# Designing a nanobody against a bacterial toxin-antitoxin repressor

The target is the cytotoxic translational repressor of a bacterial toxin-antitoxin stability system.

Target sequence: MADNTLRLDLNSPVFQRDLFVLEKAEQTALLSTLKRLSTMSWPQVYADRGLKWEAIHSRQGPNGQRLYSFRASKVFRVLGYRDGPWLRILSLHADHDSAYH

Starting nanobody, numbered sequentially along the chain: QVQLVESGGGLVQPGGSLRLSCAASGFTDDFYAWGWFRQDPGKEREFVAALDDFFGSTAYADSVKGRFTISRDNAKNTLYLQMNNPKPEDTAVYYCARGSGLNWKRLGKRADYWGQGTQVTVSS

Computed backbone of the complex, before any changes:
Amino acid sequence: MADNTLRLDLNSPVFQRDLFVLEKAEQTALLSTLKRLSTMSWPQVYADRGLKWEAIHSRQGPNGQRLYSFRASKVFRVLGYRDGPWLRILSLHADHDSAYH
Amino acid sequence: QVQLVESGGGLVQPGGSLRLSCAASGFTDDFYAWGWFRQDPGKEREFVAALDDFFGSTAYADSVKGRFTISRDNAKNTLYLQMNNPKPEDTAVYYCARGSGLNWKRLGKRADYWGQGTQVTVSS
């Protein structure tokens, strides 16, 4: 029961660098999303349509973990992975908005 | 040390094609974006295209959409810009840049590393 709630790992140096280059409004959006995540269970994360929790197939995490992205705002996604009860945040990435050719 | 080296520039006729390359070396972090900017003398650098190294997602300036394609070869740590149907207004020095990908249009303002540039000239 208590172990069903996400724990957030924000220690990645890359994540911290990315956080500090965001404009204030984007930092606020990110923090609001992280705050909401900190009260959620994993089933709630997987089902949340606003987060758009999505598997990434192109690369793996530090120990071969499946990587995932989710939305923190309309302009960027957060990259991370699940490690037991932990959501470990790695980096931030601009949303894809290019035309496909 | 960290380097970005562009190559493949030169003279091309309108409607032809040219492929630019950017070889990267000395980078230890995997969570970057990189892309292409271009500059005419006396003007600010203009965003052309960017690629998120991790997600593979791309962004293009409106002026090049449908004509230019950005791609990469991770094994060679090389970024490409395929320039199809170039126009005289595409004439510029093209620069490779690498840094955080949090805002593709502002990658040049937030780029940590730049190449020396390669000249592309599209004959009129």

All structures and binding effects here come from computation, not measurement.

1. What does F55R+G101E+D112Q do to the starting nanobody? Predicted affinity decreases. In the parent sequence, F55 rests against target I56, S69, R77 and H93, G101 shares a backbone hydrogen bond with target A94, and D112 grazes target R17. The variant cannot be placed reliably, so its contacts are unknown. An arginine beside target R77 could be repelled, but no single mutation can be blamed.

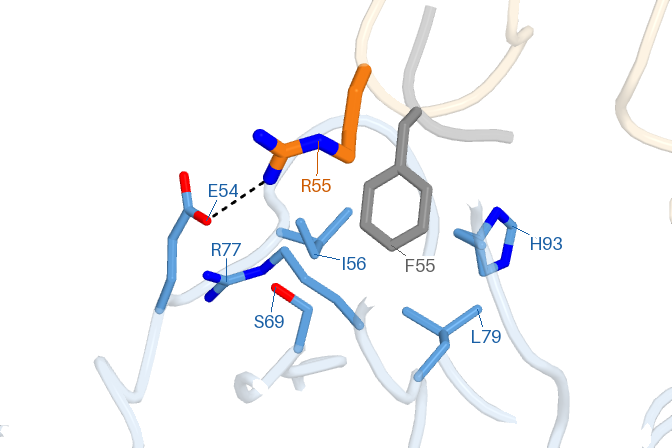
F55R near target I56, S69, R77 and H93, with the old side chain gray, the new one orange and target residues blue. The close-ups each come from a single predicted structure, whose polar contacts are dashed; a bond that most other predictions lack is treated as absent in the text.

2. How does Y32W+F55N+L102T fare? It is expected to hurt. Binder Y32 only brushes target R17, whereas F55 covers the patch around target I56 and L102 lies against target D18, L22, L92 and H93. Making both F55 and L102 smaller and polar plausibly gives up hydrophobic packing, though there is no dependable model of the new complex.

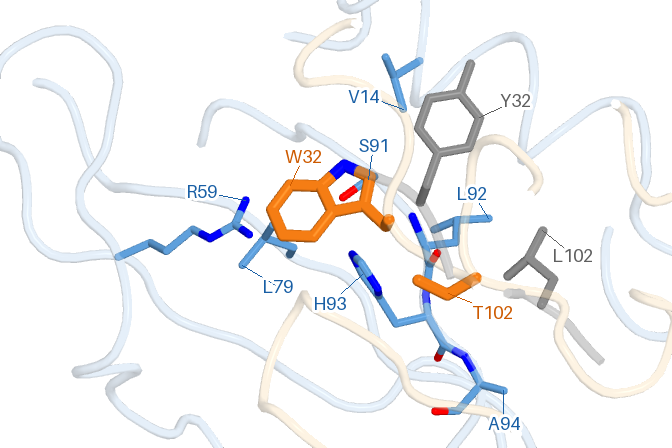
L102T and Y32W, laid onto the earlier pose, with target V14, R59, L92 and H93.

3. What about S100I+G101F, in CDR3? Predicted affinity decreases. Binder S100 hydrogen-bonds to target D18, which an isoleucine side chain cannot do. Binder G101 meets the backbone of target A94, where a phenyl ring may not fit. Both explanations are tentative, because the variant's position on the target is uncertain.

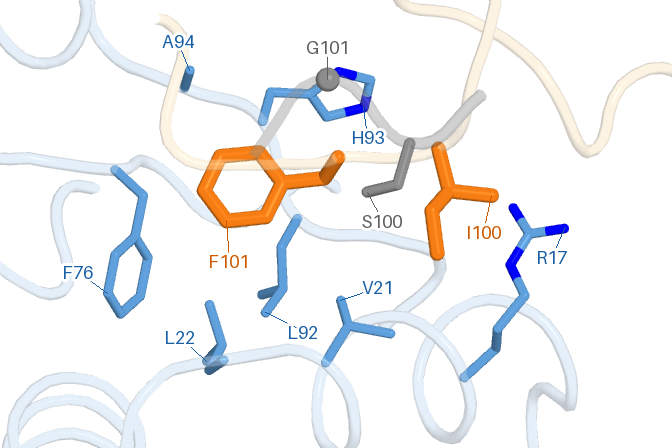
G101F and S100I with target R17, V21, F76, L92 and A94.

4. Does F54L, in CDR2, make a difference? Predicted affinity stays about the same, and the parent sequence is kept. F54 contacts target I56, R59, L67 and L79. Leucine gives up L67 but reaches target H93, and its backbone bonds to target S58, while binder D53 loses its backbone bond to target R59. In this background, the gains and losses may cancel.

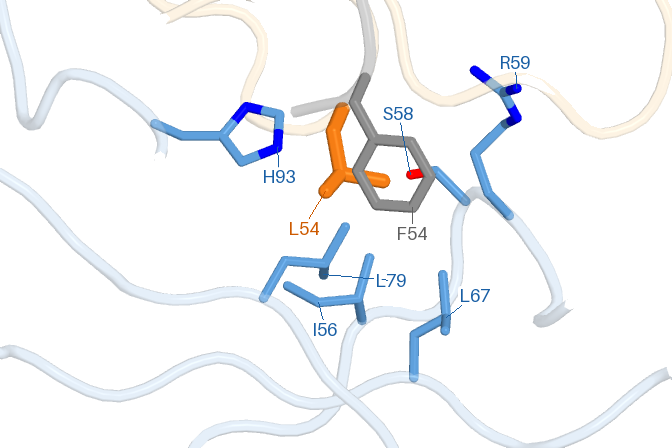
F54L among target I56, S58, R59, L67, L79 and H93.

5. What happens when D52E lengthens an acidic side chain by one carbon? The mutation is expected to hurt. Binder D52 both touches and hydrogen-bonds to target H93, and the glutamate variant yields no trustworthy pose. Since the charge is unchanged, the position probably depends on the shorter reach of aspartate.

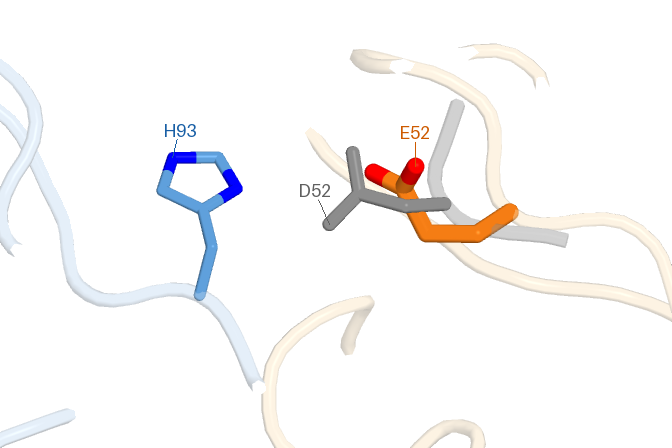
D52E beside target H93.

6. And the same exchange in CDR1, D30E? Predicted affinity is essentially unchanged, so D30 stays. A backbone hydrogen bond to target R59 gives way to a salt bridge with that arginine. Charged groups must shed some water to pair, which may be why the new bridge brings no clear gain.

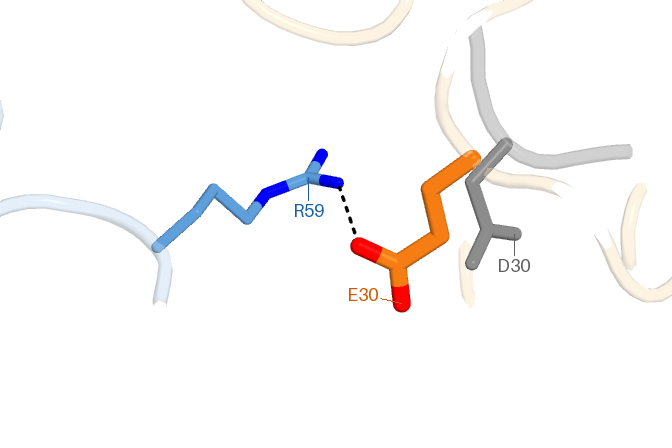
D30E beside target R59.

7. What follows from D53E? It is expected to make little difference and is not adopted. The backbone bond from binder D53 to target R59 disappears, and glutamate finds no lasting partner. Elsewhere, binder F31 gains a backbone bond to target R17, but binder R98 brings a like charge near that arginine. These changes may offset one another.

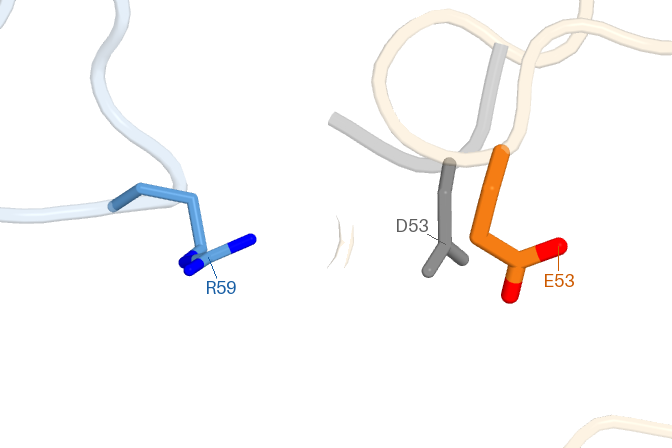
D53E with target R59.

8. How does the nanobody respond to D52L+T58I? Its predicted affinity decreases. Leucine cannot reproduce the side-chain hydrogen bond from binder D52 to target H93, while binder T58 has only a glancing contact with target D97 to lose. The new arrangement is unresolved. Trial 5 makes position 52 the likelier cause, without clearing T58I.

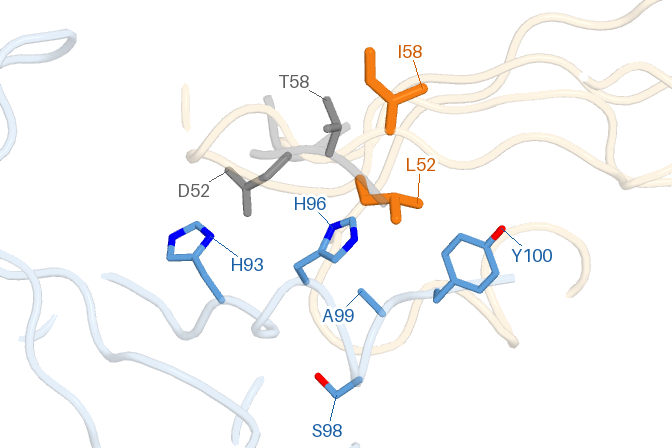
D52L and T58I with target H93, H96, S98 and Y100.

9. What comes of L102G+N103M? Predicted affinity increases, and this variant becomes the parent sequence. Binder N103 has no stable contact, but in a shifted pose M103 takes over the old L102 site on target D18, L22, L92 and H93. G102 now hydrogen-bonds through its backbone to target D18 and to the backbone of target L92. Glycine may let the loop lie closer while methionine supplies the packing, though neither is tested alone. Meanwhile, binder F31 loses contact with target L79 and L90.

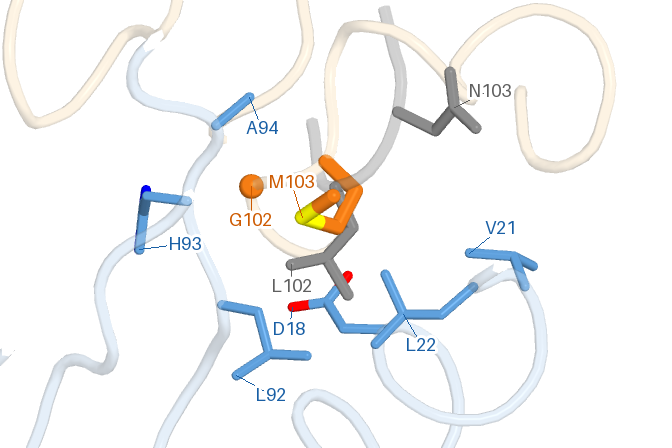
L102G and N103M, with the old binder laid onto the new pose, near target D18, L22, L92 and H93.

10. Where does F31I+W104L+G108R lead? It is expected to help, and all three mutations enter the parent sequence. Unlike the disengaged F31, I31 settles against target L79, L90 and S91. L104 gives up the tryptophan's contacts with target A94 and H96, and R108 just reaches target Y100, where glycine had no steady contact. Target R59 also gains a backbone bond from binder D30 and a salt bridge from binder D53. Covering the target's leucines again is a plausible source of the gain, but I31 is not isolated.

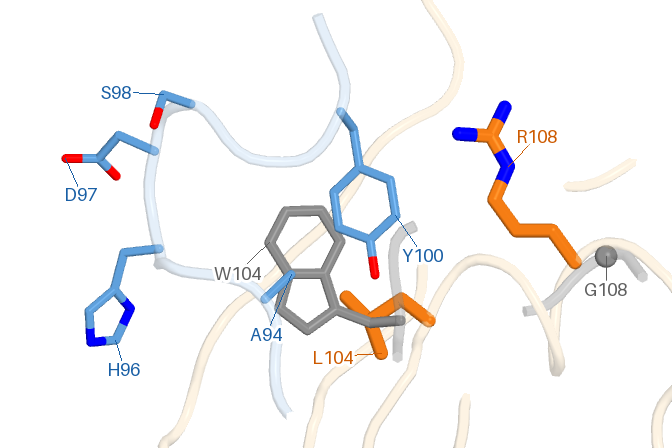
W104L and G108R with target A94, H96, D97 and Y100.

11. What does M103L do? Predicted affinity increases, and L103 is carried forward. In the parent sequence, methionine spreads across target D18, V21, F76, L92 and H93, whereas leucine touches just D18, F76 and L92. Binder S100 also loses a hydrogen bond to target R17. The contacts alone do not explain the gain, although the less flexible leucine may cost less to fix in place.

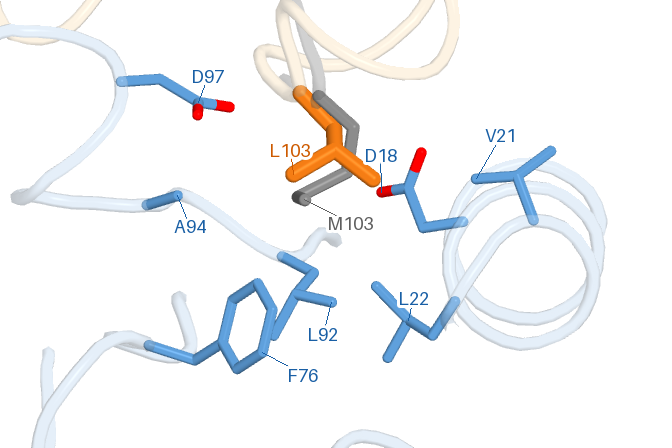
M103L among target D18, V21, L22, F76 and L92.

12. How does T58L+R106I compare? Predicted affinity decreases sharply. Binder position 58 merely trades a faint contact with target D97 for one with H96. Binder R106 lies along target R17 and V21, despite sharing the charge of R17, and isoleucine holds neither contact. The pose shifts, separating binder L103 from target D18 and breaking the salt bridge from binder K105 to target E26. The long arginine may help to position CDR3, though T58L could share the blame.

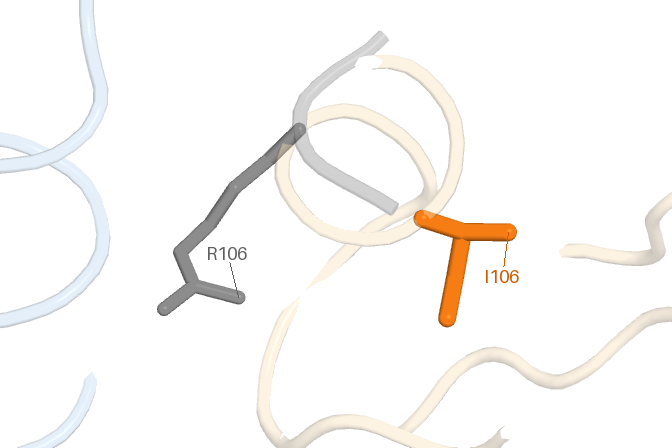
R106I, with the old binder laid onto the new pose and no target residue close enough to draw.

13. What is the effect of F54L+G99A? The pair is expected to hurt. As in trial 4, L54 exchanges target L67 for H93, while binder position 99 has no steady contact before or after. Here the pose moves: binder Y32 comes against target R59, L79 and H93, I31 leaves target L79 and L90, and D30 loses its bond to target R59. The cost may lie in this rearrangement of CDR1.

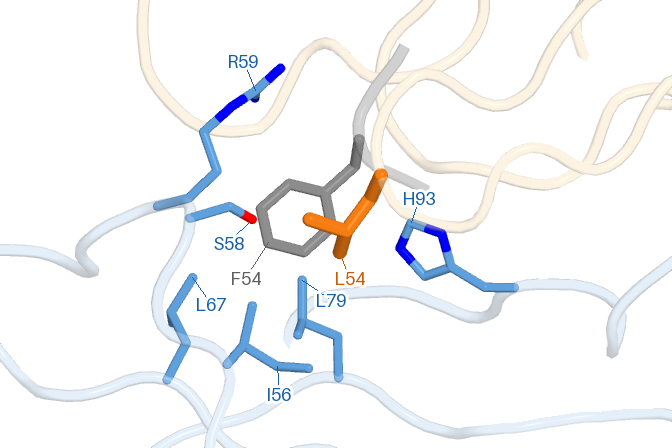
F54L with target I56, R59, L67, L79 and H93.

14. What if the pairing is F54L+S57T? Predicted affinity decreases. Binder S57 only skims target A94, while T57 hydrogen-bonds to that residue's backbone and contacts target H96 and D97. However, L54 loses target I56 and L67 as it picks up H93, and binder I31 again leaves target L79 and L90. The threonine's new contacts apparently do not make up for the lost hydrophobic packing.

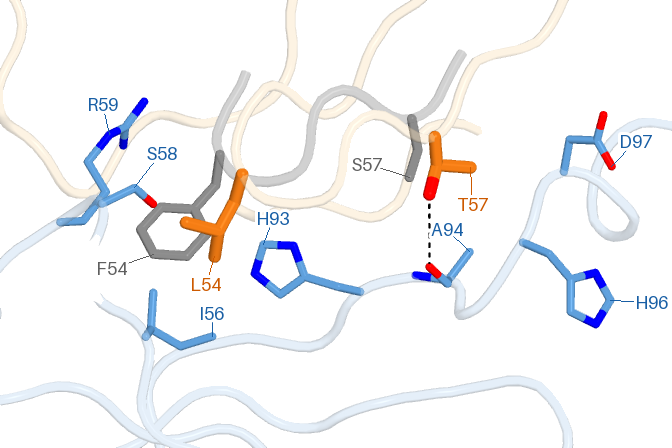
F54L and S57T with target I56, R59, H93, A94, H96 and D97.

15. Does D30T+G99A+L103M change the picture? Predicted affinity holds about level, and the parent sequence stands. T30 keeps the backbone bond to target R59, which needs no acidic side chain, and A99 finds no steady partner. M103 adds target V21, L22, H93 and Y100 to the leucine's contacts and bonds through its backbone to target D18, but binder K105 loses its bridge to target E26. As in trial 11, a wider footprint brings no predicted advantage, though the accompanying mutations blur the comparison.

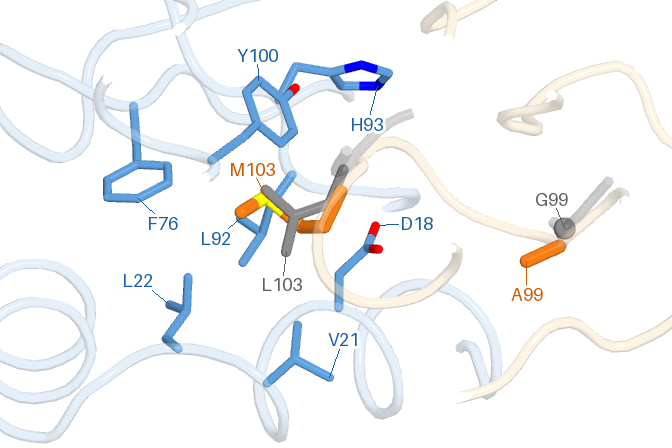
L103M and G99A with target D18, V21, L22, F76, L92 and H93.

16. What does F54L do alone in the present parent sequence? It is expected to hurt badly. Leucine keeps target I56, R59 and L79 and again swaps L67 for H93, while binder D30 loses its backbone bond to target R59. New hydrogen bonds from binder S57 and G102 do not appear to compensate. Much the same local swap is neutral in trial 4, so losing L67 cannot by itself explain the drop. The value of the ring seems to depend on the rest of the interface.

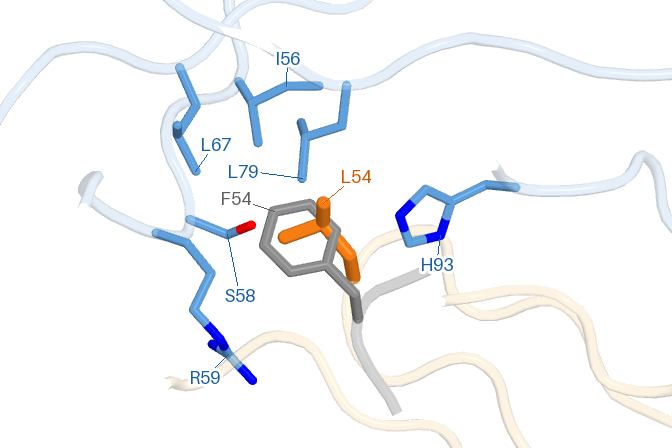
F54L surrounded by target I56, S58, R59, L67, L79 and H93.

17. How does L103G turn out? Predicted affinity decreases steeply. Binder L103 sits against target D18, F76 and L92, whereas glycine makes only light contact with L92, H93 and D95. Binder L104 and K105 pick up target D95 and A94, respectively, but removing the side chain probably leaves the hydrophobic site unfilled.

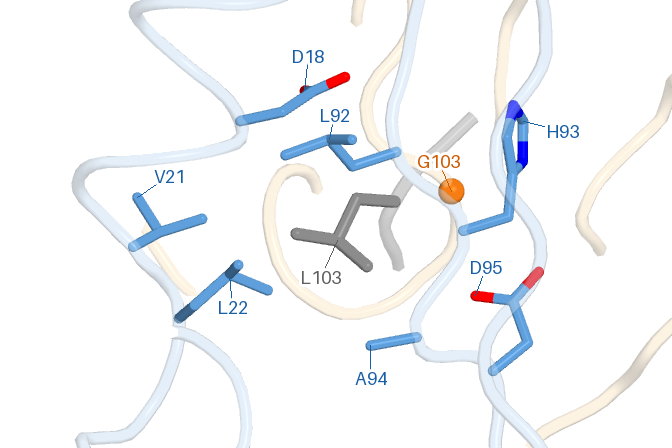
L103G near target D18, L92, H93 and D95.

18. What results from D30N+F55V+G101D? The combination is expected to hurt greatly. N30 loses the backbone bond to target R59, and V55 keeps target I56 and H93 but no longer reaches R77. Binder G101 lightly touches target V14 and S91, whereas D101 puts a negative charge near target D18. The pose shifts, taking binder I31 off target L79 and L90 and binder F54 off target I56. Charge repulsion and the missing aromatic ring may both contribute.

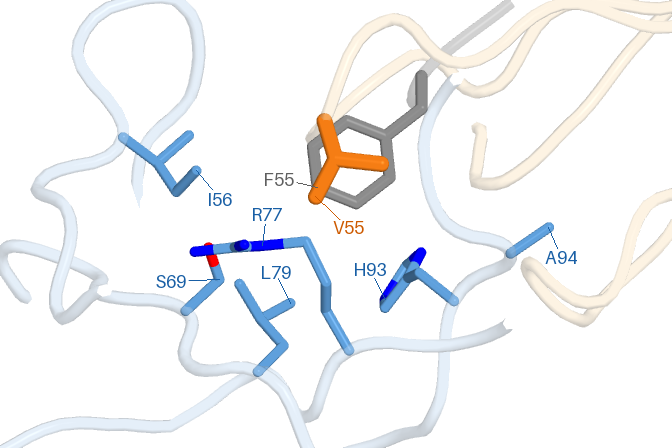
F55V with target I56, S69, R77 and H93.

The best design comes from trial 11 and carries F31I+L102G+N103L+W104L+G108R. Its predicted affinity is far higher than that of the starting nanobody, and its interface is modelled with moderate confidence.

Final sequence: QVQLVESGGGLVQPGGSLRLSCAASGFTDDIYAWGWFRQDPGKEREFVAALDDFFGSTAYADSVKGRFTISRDNAKNTLYLQMNNPKPEDTAVYYCARGSGGLLKRLRKRADYWGQGTQVTVSS

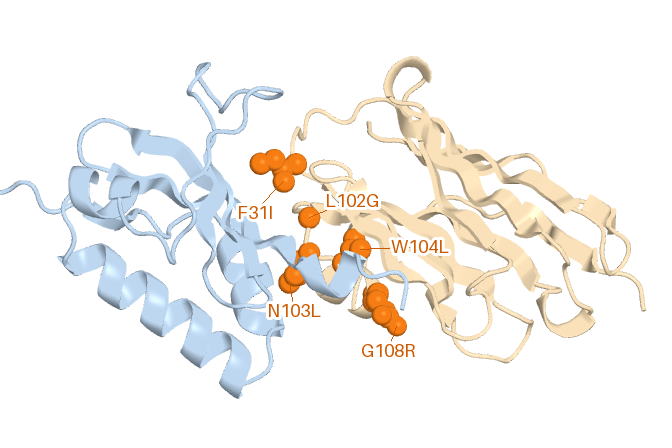
The whole final complex, with the target pale blue, the binder pale orange and side chains that differ from the start as orange spheres.

Against this target, the predictions favor hydrophobic side chains from all three binder loops. The clearest case is binder position 103, against target F76 and L92, where leucine beats methionine in a direct comparison and glycine does far worse. They also favor F54 against target I56, R59, L67 and L79. Support for F55 beside target R77 and H93, I31 on target L79 and L90, and glycine at binder position 102 comes only from combined mutations.

Around this packing, the predictions favor a short aspartate at binder position 52 to hydrogen-bond with target H93. The best design also pairs binder K105 with target E26 and binder D112 with target R17, lays binder R106 along target R17 and V21, and bonds the backbone of binder D30 to target R59. The predictions argue against shrinking binder F54 in this design, removing the side chain at 103 or lengthening D52. Less directly, they discourage replacing binder F55 or R106 and putting bulk or negative charge at G101.